Biochemist: The target is a STAS/SEC14 domain-containing protein from Bacteria, and the binder is a 63-residue minibinder.
Target sequence: MLEHGSFSMEINAQTLIIRCYGAWNIQTVIRMCQEYKEHVNSISDSPWACLVDFTQWELSTPEMWEHIDELNEWGNANNQKFEAVVCSLSIQKHLMEISHDVLTNVDARFFDNLTQAYEWLDEVGVYQQ
Starting binder sequence: SEAEREARRERLIGEASKKVGELYARYMEMIKKSSSPEEKKRLHAELKRIMLQIYKELVEATQ

Structure prediction before any mutation:
């Protein structure tokens, strides 16, 4: 099955930035989880953060959320300390809120826009503006 | 038509979002009032299951 939807990732200081686009099928979810860990391995020896940019994301296959649980468990066990999420749809926000239940070591916050998320990550020392 | 499909999609997303938001608020209130760690964990798992079922139905209805 071909991938639908897309994402991009970059590292800034100790922050992984994930920009998500469109509607995702399971093939896109699987590749995202693989690349997430690959990027984080370069910074995971110290406290790190994830910025989730859902401002251009639509919906995903429902099966994504099982993969997200596994990824969150991995981050929680591998030095993740912060997560900032920016959503455009309230259903995205609520699903992310419930998915954060496994993030017992992570300060996870939602912001109205990317500017506020960047300011917070800079304030806690994991992002360079 | 494309316009009709998009309008229906937006309506269904709105309805699911409202249902999930109301469910989330109700369960968080129950969790806050509980003094039992076991009950809190059960309520959280129940909330997650129901929210994911609503989401699954939305995705199926908008394909």
């Amino acid at each position: 099955m071909l991938e639908h939807g897309s994402f991009s990732m970059e590292i800034n200081a100790q922050t992984l930035i994930i920009r998500c686009y469109g509607a995702w099928n399971i093939q896109t979810v699987i590749r995202m989880c693989q690349e997430y860990k690959e990027h984080v391995n370069s910074i995971s020896d110290s406290p790190w953060a994830c910025l989730v940019d859902f401002t251009q994301w639509e919906l995903s296959t429902p099966e994504m959320w099982e993969h997200i649980d596994e990824l969150n468990e991995w981050g929680n066990a591998n030095n993740q300390k912060f997560e900032a999420v920016v959503c455009s749809l309230s259903i995205q926000k609520h699903l992310m809120e419930i998915s954060h239940d496994v993030l017992t070591n992570v300060d996870a916050r939602f912001f109205d826009n990317l500017t506020q998320a960047y300011e917070w990550l800079d304030e806690v020392g994991v992002y360079q503006q | 038509s494309e316009a009709e499909r998009e309008a229906r999609r937006e309506r269904l997303i709105g309805e699911a979002s409202k249902k999930v938001g109301e469910l989330y608020a109700r369960y968080m209130e129950m969790i806050k009032k509980s003094s039992s760690p076991e009950e809190k964990k059960r309520l959280h798992a129940e909330l997650k299951r129901i929210m994911l079922q609503i989401y699954k139905e939305l995705v199926e209805a908008t394909q």
Every structure here is modelled, and every shift in binding is a prediction, not a measurement.

Biochemist: The first candidate takes binder Tyr55 to Phe. What does Tyr55 do beforehand?

Structural biologist: It sits on the second helix, against target Leu59, Ser60, Pro62, Trp65, Ile91 and Leu95, with hydrogen bonds to Ser60's side chain and backbone. With Phe, predicted affinity is about the same, so the baseline stays. Phe55 gives up the hydrogen bonds and Ile91 but keeps the other neighbors. Its aromatic ring probably does most of the work here.

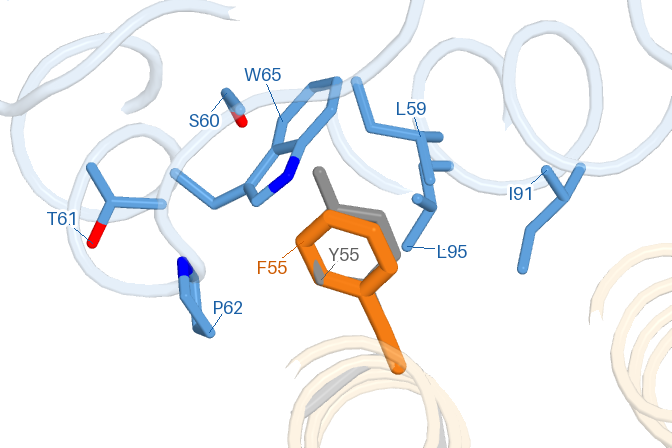
Binder Tyr55 to Phe, old side chain gray and new one orange, with target residues including Leu59, Ser60, Pro62, Trp65, Ile91 and Leu95 in blue. These views use one predicted model apiece and draw its polar contacts as dashes; a bond that most other predictions lack is treated as absent in the text.

Biochemist: Next, Lys56 to Gln, also on the second helix. Lys56 lies against target Pro62. Does a neutral side chain of similar length serve as well?

Structural biologist: Predicted binding is far weaker, and the baseline is kept. Yet Gln56 still rests on Pro62, and binder Val20 even gains Ile91, so the contacts don't explain the drop. The lost positive charge is a possible cause, since target Glu63 is next to Pro62 in sequence.

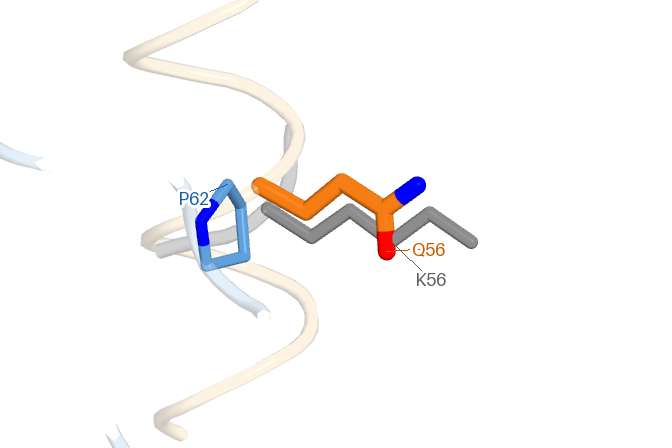
Binder Lys56 to Gln beside target Pro62.

Biochemist: The third candidate changes Ser17 to Glu on the first helix. Ser17 only grazes target Ser90 and Ile91.

Structural biologist: Predicted affinity is higher, and this candidate becomes the baseline. Glu17 lies against Leu89, Ser90 and Ile91 and hydrogen-bonds to the backbone of the last two. Nearby, Ile13 gains Leu59, Val20 gains Ile91 and Tyr24 gains His94, while Arg9 loses its salt bridge with Glu58 and Tyr55 its bond to Ser60's side chain. The likely reason is that Glu is longer than Ser and reaches polar groups Ser could not.

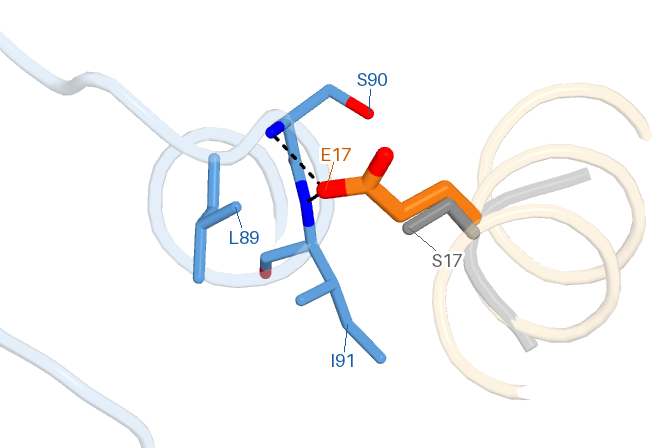
Binder Ser17 to Glu, with target Leu89, Ser90 and Ile91.

Biochemist: With Glu17 in place, Lys48 to Leu is tried. Lys48, on the second helix, forms a salt bridge with target Asp69 and lies against Ile98. Which matters more, the charge or the greasy contact?

Structural biologist: The charge, it seems: predicted binding is far weaker with Leu, and the baseline is unchanged. The model gives no trustworthy pose, so no new contacts can be read. Leu suits Ile98 but cannot pair with an acid such as Asp69.

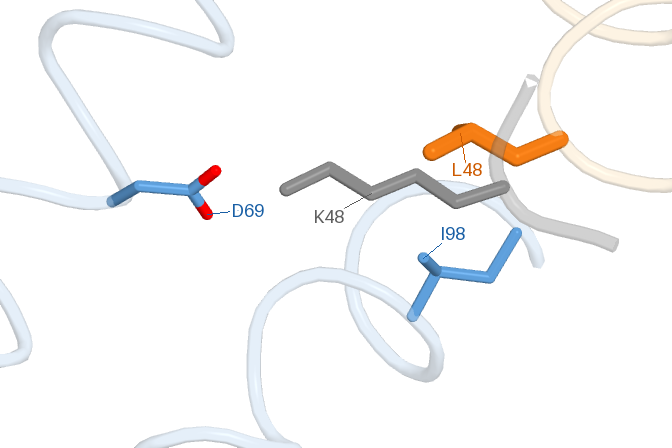
Binder Lys48 to Leu, with target Asp69 and Ile98.

Biochemist: Back to Lys56, this time to Leu. Pro62 is still its only listed neighbor, and Leu is nonpolar like proline.

Structural biologist: Predicted affinity is much lower, so the baseline holds. Leu56 does lie against Pro62. Elsewhere, His44 gains a hydrogen bond to Asp101 and Val59 gains Leu59, but Ile13 loses Leu59 and Glu17 loses its hold on Ile91. Like Gln, Leu lacks the positive charge, which remains the simplest inference.

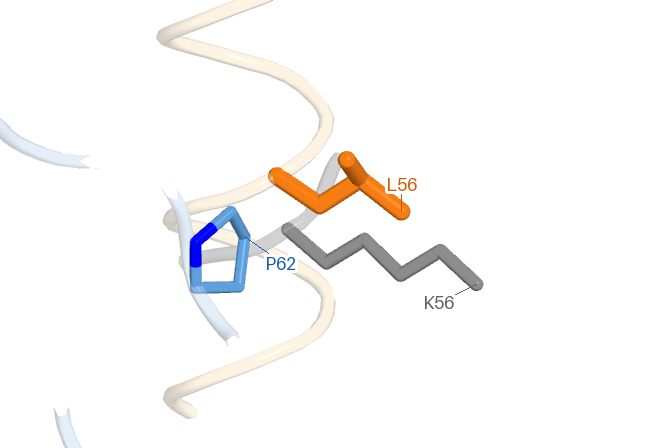
Binder Lys56 to Leu beside target Pro62.

Biochemist: Now two substitutions together, Met51 to Tyr and Tyr55 to Phe. Met51, on the second helix, packs against target His94, Leu95 and Ile98. Tyr55 has its ring among Leu59, Pro62, Trp65 and their neighbors, plus a hydrogen bond to Ser60's backbone.

Structural biologist: Predicted binding is far weaker, and the baseline stays. Tyr51 keeps His94 and Ile98 but loses Leu95. Phe55 keeps all its packing and loses the hydrogen bond. Tyr24 also comes away from Glu97. The pair can't be separated here, though Phe55 alone was tolerated in the starting design; a bulkier, more polar side chain at 51 may be the problem.

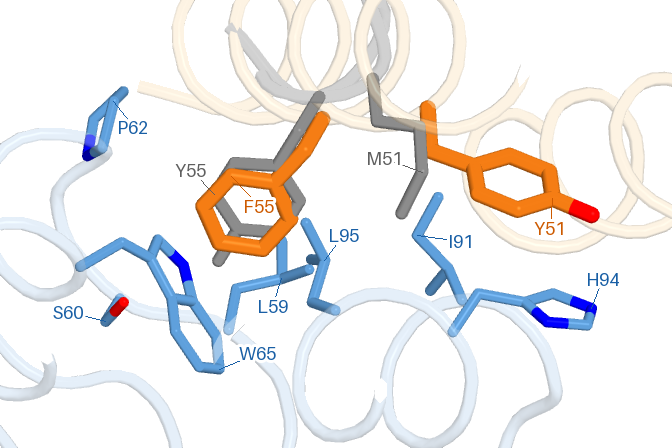
Binder Met51 to Tyr and Tyr55 to Phe, with target residues including Leu59, Trp65, Ile91, His94 and Leu95.

Biochemist: Met51 alone, then, to Gln. It has the same three neighbors, and Gln is close to Met in size.

Structural biologist: Predicted affinity falls sharply, and the baseline is retained. No reliable pose emerges, so the contacts of Gln51 are unknown. Size barely changes while polarity does, which suggests that this spot beside Leu95 and Ile98 disfavors a polar amide.

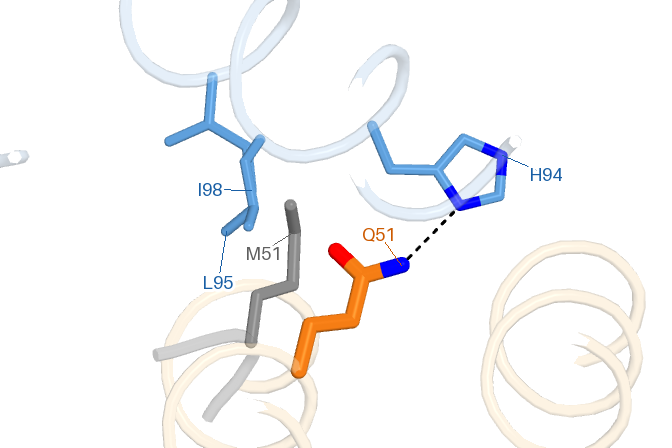
Binder Met51 to Gln, with target His94, Leu95 and Ile98.

Biochemist: Gly21 to Tyr comes next, on the first helix. Gly21 has only a marginal contact with target His94. Could a large ring fill space there?

Structural biologist: Predicted binding is much weaker, so the baseline doesn't move. Tyr21 still touches His94 only lightly, and neighboring Tyr24 loses a hydrogen bond to Asp101. Probably the added bulk crowds the spot without earning contact.

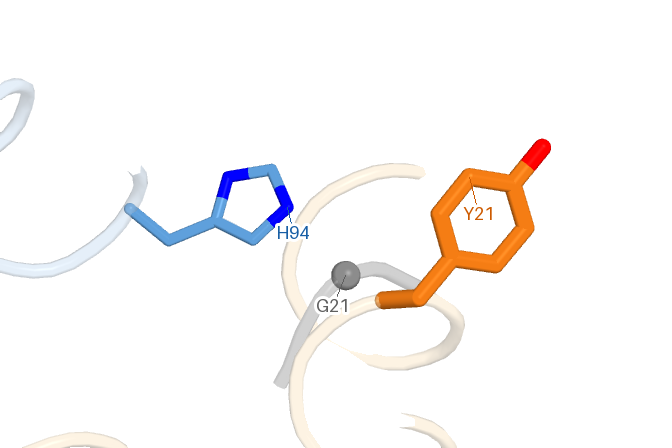
Binder Gly21 to Tyr beside target His94.

Biochemist: Leu52 to Arg puts a charge on the second helix where Leu packs against target Trp65 and Leu95.

Structural biologist: Predicted affinity is higher, and Arg52 joins the baseline. It stays against Trp65, drops Leu95, and adds a salt bridge with Asp69 and a hydrogen bond to Ser99. Lys48 also picks up a salt bridge with Asp101, and Tyr55 regains Ser60's side chain. On the other side, Ile13 loses Leu59, Val20 loses Ile91 and Tyr24 loses its bond to Asp101. Arg's positive charge beside an acid is the likely gain.

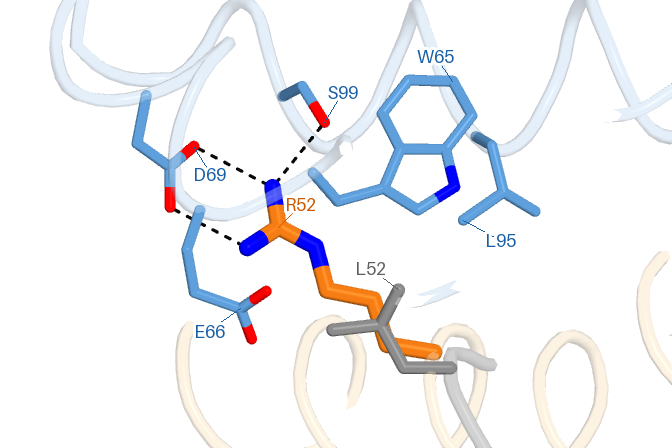
Binder Leu52 to Arg, with target Trp65, Glu66, Asp69, Leu95 and Ser99.

Biochemist: Another pair: Tyr24 to Arg on the first helix and Lys56 to Arg on the second. Tyr24 packs on target His94 and Glu97, and Lys56 on Pro62.

Structural biologist: Predicted binding is about level with the baseline, which stays. Arg24 swaps its packing for a salt bridge with Glu97. Arg56 keeps Pro62 and adds a salt bridge with Glu63. New charge pairs may offset the lost aromatic contact, but the two effects can't be told apart.

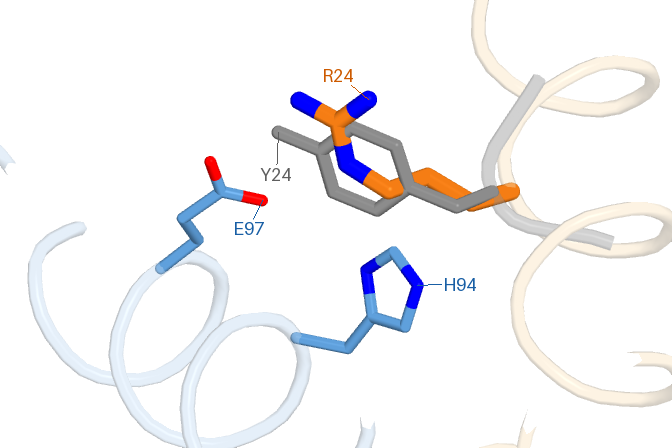
Binder Tyr24 to Arg, with target His94 and Glu97.

Biochemist: Arg52 to Met tests the newer residue, which now touches Trp65, Asp69 and Ser99.

Structural biologist: Predicted affinity is lower, and Arg52 stays in the baseline. Met52 packs on Pro62, Trp65 and Leu95 but has no polar partner, and Lys48 loses its contacts with Asp101. Ile13 and Val20 gain some packing, apparently not enough. An uncharged side chain can't replace the pairing with Asp69.

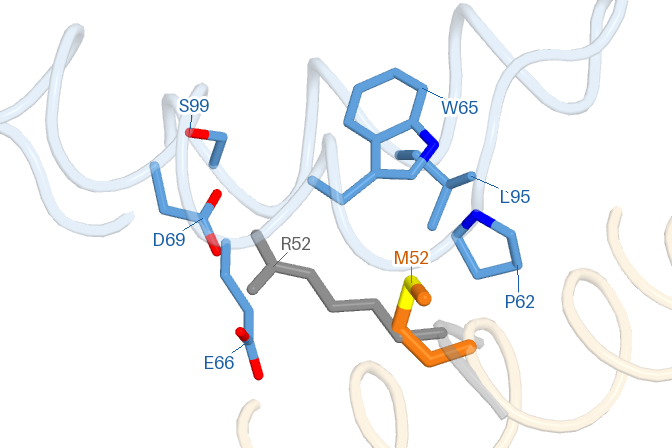
Binder Arg52 to Met, with target Pro62, Trp65, Glu66, Asp69, Leu95 and Ser99.

Biochemist: Glu17 to His and Lys48 to Asn are made together. Glu17 is hydrogen-bonded to Ser90 and to the backbone of Ser90 and Ile91, while Lys48 bridges Asp69 and Asp101 and packs on Ile98.

Structural biologist: Predicted binding is far weaker, so the baseline is kept. The model has no dependable pose for the pair. Asn48 carries no charge to meet the two acids, which fits the earlier result with Leu48, but the share owed to His17 is unknown.

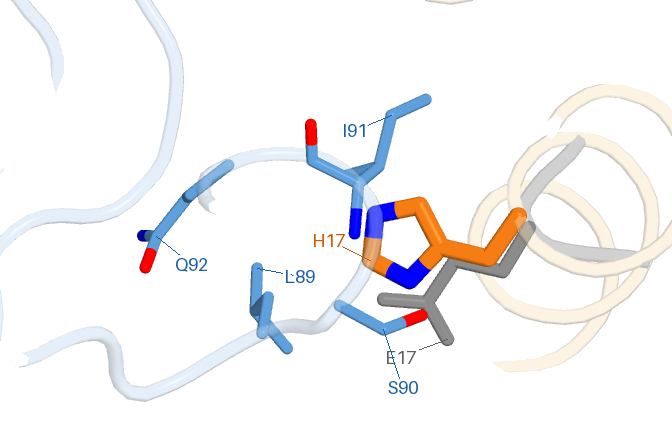
Binder Glu17 to His, laid onto the earlier design's pose, with target Leu89, Ser90, Ile91 and Gln92.

Biochemist: His44 to Arg, on the second helix. His44 packs on target Ile98.

Structural biologist: Predicted affinity hardly changes, and the baseline stays. Arg44 only brushes Ile98, and Lys48 loses its packing on Asp101 but not its salt bridges, while Val20 gains Ile91. This position probably contributes little through its side chain.

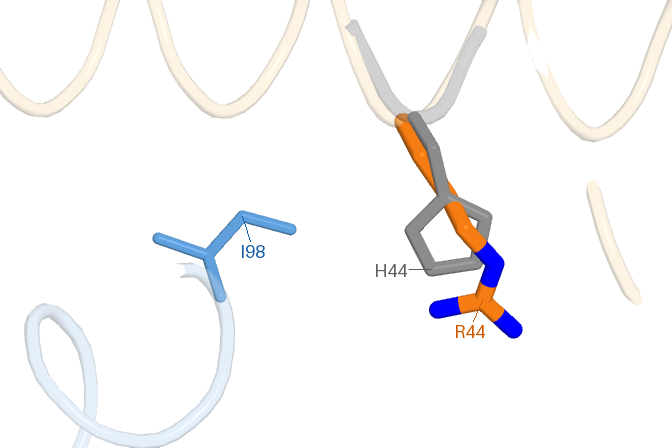
Binder His44 to Arg beside target Ile98.

Biochemist: Met51 to Leu is combined with Thr62 to Leu. Met51 still packs on His94, Leu95 and Ile98; Thr62, near the end of the chain, has no steady contact with the target.

Structural biologist: Predicted binding is stronger, and both substitutions enter the baseline. Leu51 is listed against Ile98 alone, Leu62 just reaches Leu59, and Val20 gains Ile91. Those contacts don't account for the improvement, and neither substitution can be credited by itself. At least Leu51 keeps a nonpolar side chain there.

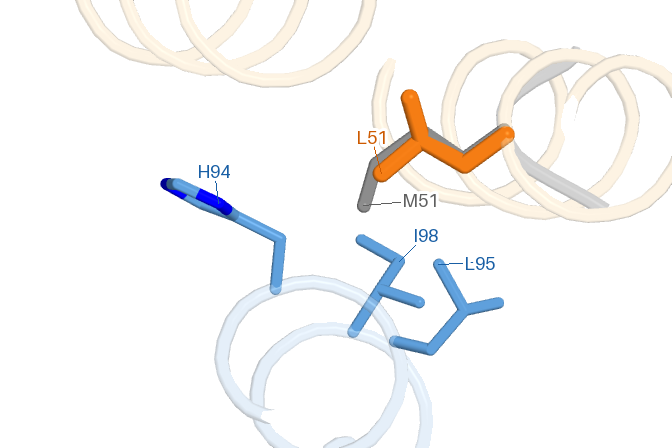
Binder Met51 to Leu, with target His94, Leu95 and Ile98.

Biochemist: Ile13 to Gln, on the first helix. Ile13 has a light contact with target Leu89.

Structural biologist: Predicted affinity is lower, and the baseline remains. Gln13 touches Leu59 and Leu89 lightly, but Arg9 loses its salt bridge with Glu58, and Glu17 its hydrogen bonds to Ser90. A polar amide probably suits these two leucines less well than Ile.

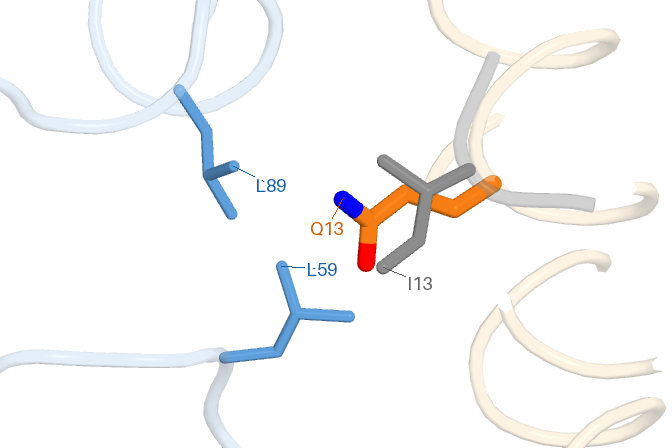
Binder Ile13 to Gln, with target Leu59 and Leu89.

Biochemist: Tyr55 to Lys removes the ring altogether. Tyr55 currently packs on Leu59, Pro62, Trp65, Ile91 and Leu95 and hydrogen-bonds to Ser60.

Structural biologist: Predicted binding is drastically weaker, and Tyr55 stays. No credible pose is found, so there are no contacts to compare. A charged, flexible chain is likely a poor match for so many nonpolar neighbors.

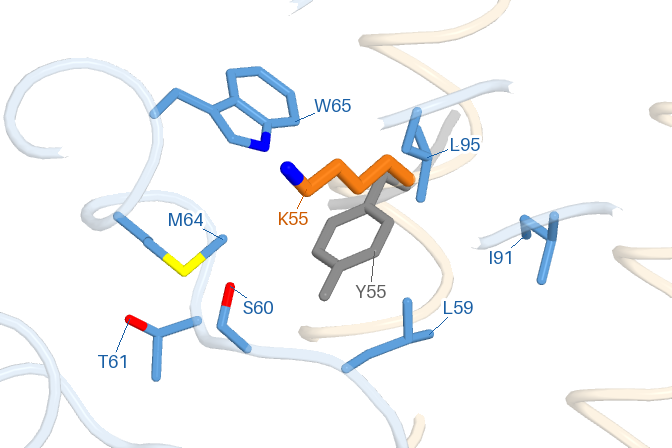
Binder Tyr55 to Lys, with target residues including Leu59, Ser60, Trp65, Ile91 and Leu95.

Biochemist: Arg9 to Lys, on the first helix, swaps one positive charge for another. Arg9 forms a salt bridge with target Glu58.

Structural biologist: Predicted affinity is essentially equal, so the baseline isn't replaced. Lys9 makes the same salt bridge, and the shared charge is probably why.

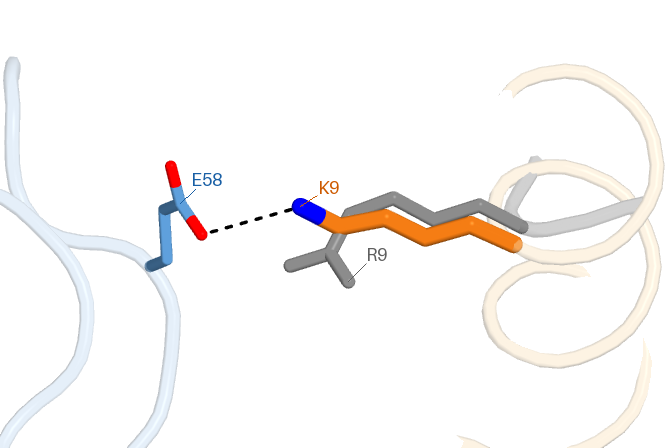
Binder Arg9 to Lys beside target Glu58.

Biochemist: Val20 to Asn on the first helix comes with Leu58 to Tyr on the second. Val20 packs on target Ile91 and His94; Leu58 lightly touches Leu59 and Ile91.

Structural biologist: Predicted binding is far weaker, and the baseline holds. Asn20 gains a hydrogen bond to His94 but loses Ile91. Tyr58 packs on Leu59, and Tyr24 gains a hydrogen bond to Glu97. Against that, Arg9 loses Glu58 and Tyr55 loses Ile91. A polar Asn near Ile91 may hurt, but the two substitutions can't be separated.

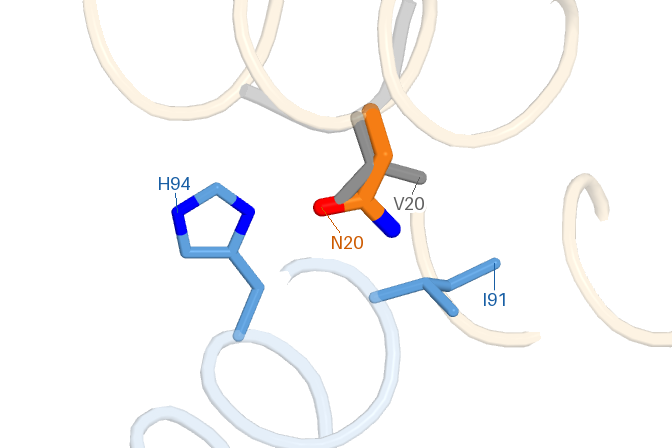
Binder Val20 to Asn, with target Ile91 and His94.

Biochemist: Lys48 to Ser and Tyr55 to Leu, then. Lys48 holds Asp69 and Asp101, and Tyr55 has its ring contacts and its hydrogen bonds to Ser60.

Structural biologist: Predicted affinity is much lower, and the baseline stands. Ser48 barely meets Ile98 and has no salt bridge. Leu55 keeps Leu59 and Pro62 but loses Trp65, Ile91, Leu95 and Ser60. Arg52 also loses Ser99. Missing charge and missing ring could both contribute, in unknown shares.

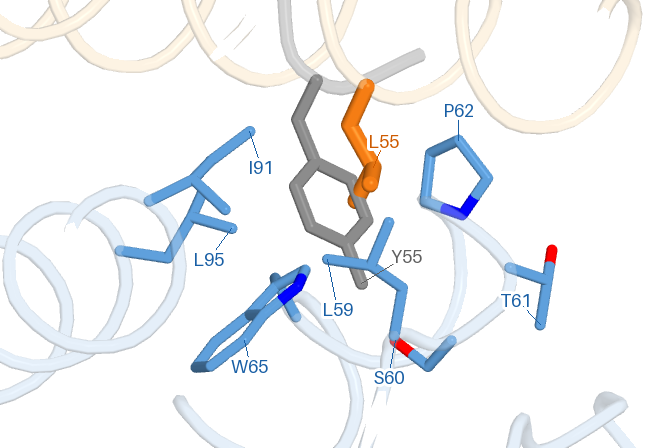
Binder Tyr55 to Leu, with target residues including Leu59, Ser60, Pro62, Trp65, Ile91 and Leu95.

Biochemist: Which design is best overall?

Structural biologist: The one carrying Ser17 to Glu, Met51 to Leu, Leu52 to Arg and Thr62 to Leu. Its predicted binding is far stronger than the starting design's, and its modelled interface is confident.
Final binder sequence: SEAEREARRERLIGEAEKKVGELYARYMEMIKKSSSPEEKKRLHAELKRILRQIYKELVEALQ

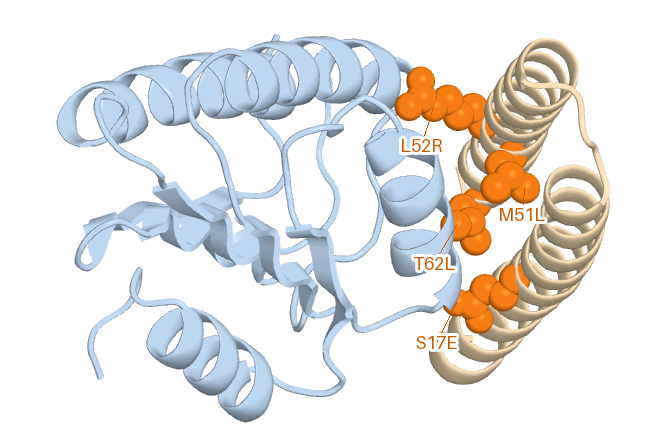
The whole final complex, target pale blue and binder pale orange, with the side chains that differ from the start as orange spheres.

Biochemist: What does this target want from a binder?

Structural biologist: The predictions favor positive charge facing its acids. Lys48 meets Asp69 and Asp101, and every neutral replacement scores far worse, though only Leu was tried alone. Arg52 pairs with Asp69 while lying on Trp65, and beats both Leu and Met. At 9, Arg and Lys do equally well opposite Glu58. At 56, Gln and Leu both fail despite touching Pro62, while Arg is tolerated alongside Arg24.

Position 55 wants an aromatic ring among Leu59, Pro62, Trp65 and Leu95: Phe matches Tyr in the starting design, and Lys does badly. Position 51 favors a nonpolar, unbranched or modestly branched side chain such as Met or Leu, with Leu's benefit uncertain because it arrived with Leu62. Glu17 suits the polar backbone at Ser90 and Ile91, and Ile13 is better left nonpolar.

Avoid bulk at Gly21, polar amides at 13 and 51, and the loss of charge at 48, 52 or 56. Position 44 looks more forgiving, since His and Arg come out alike.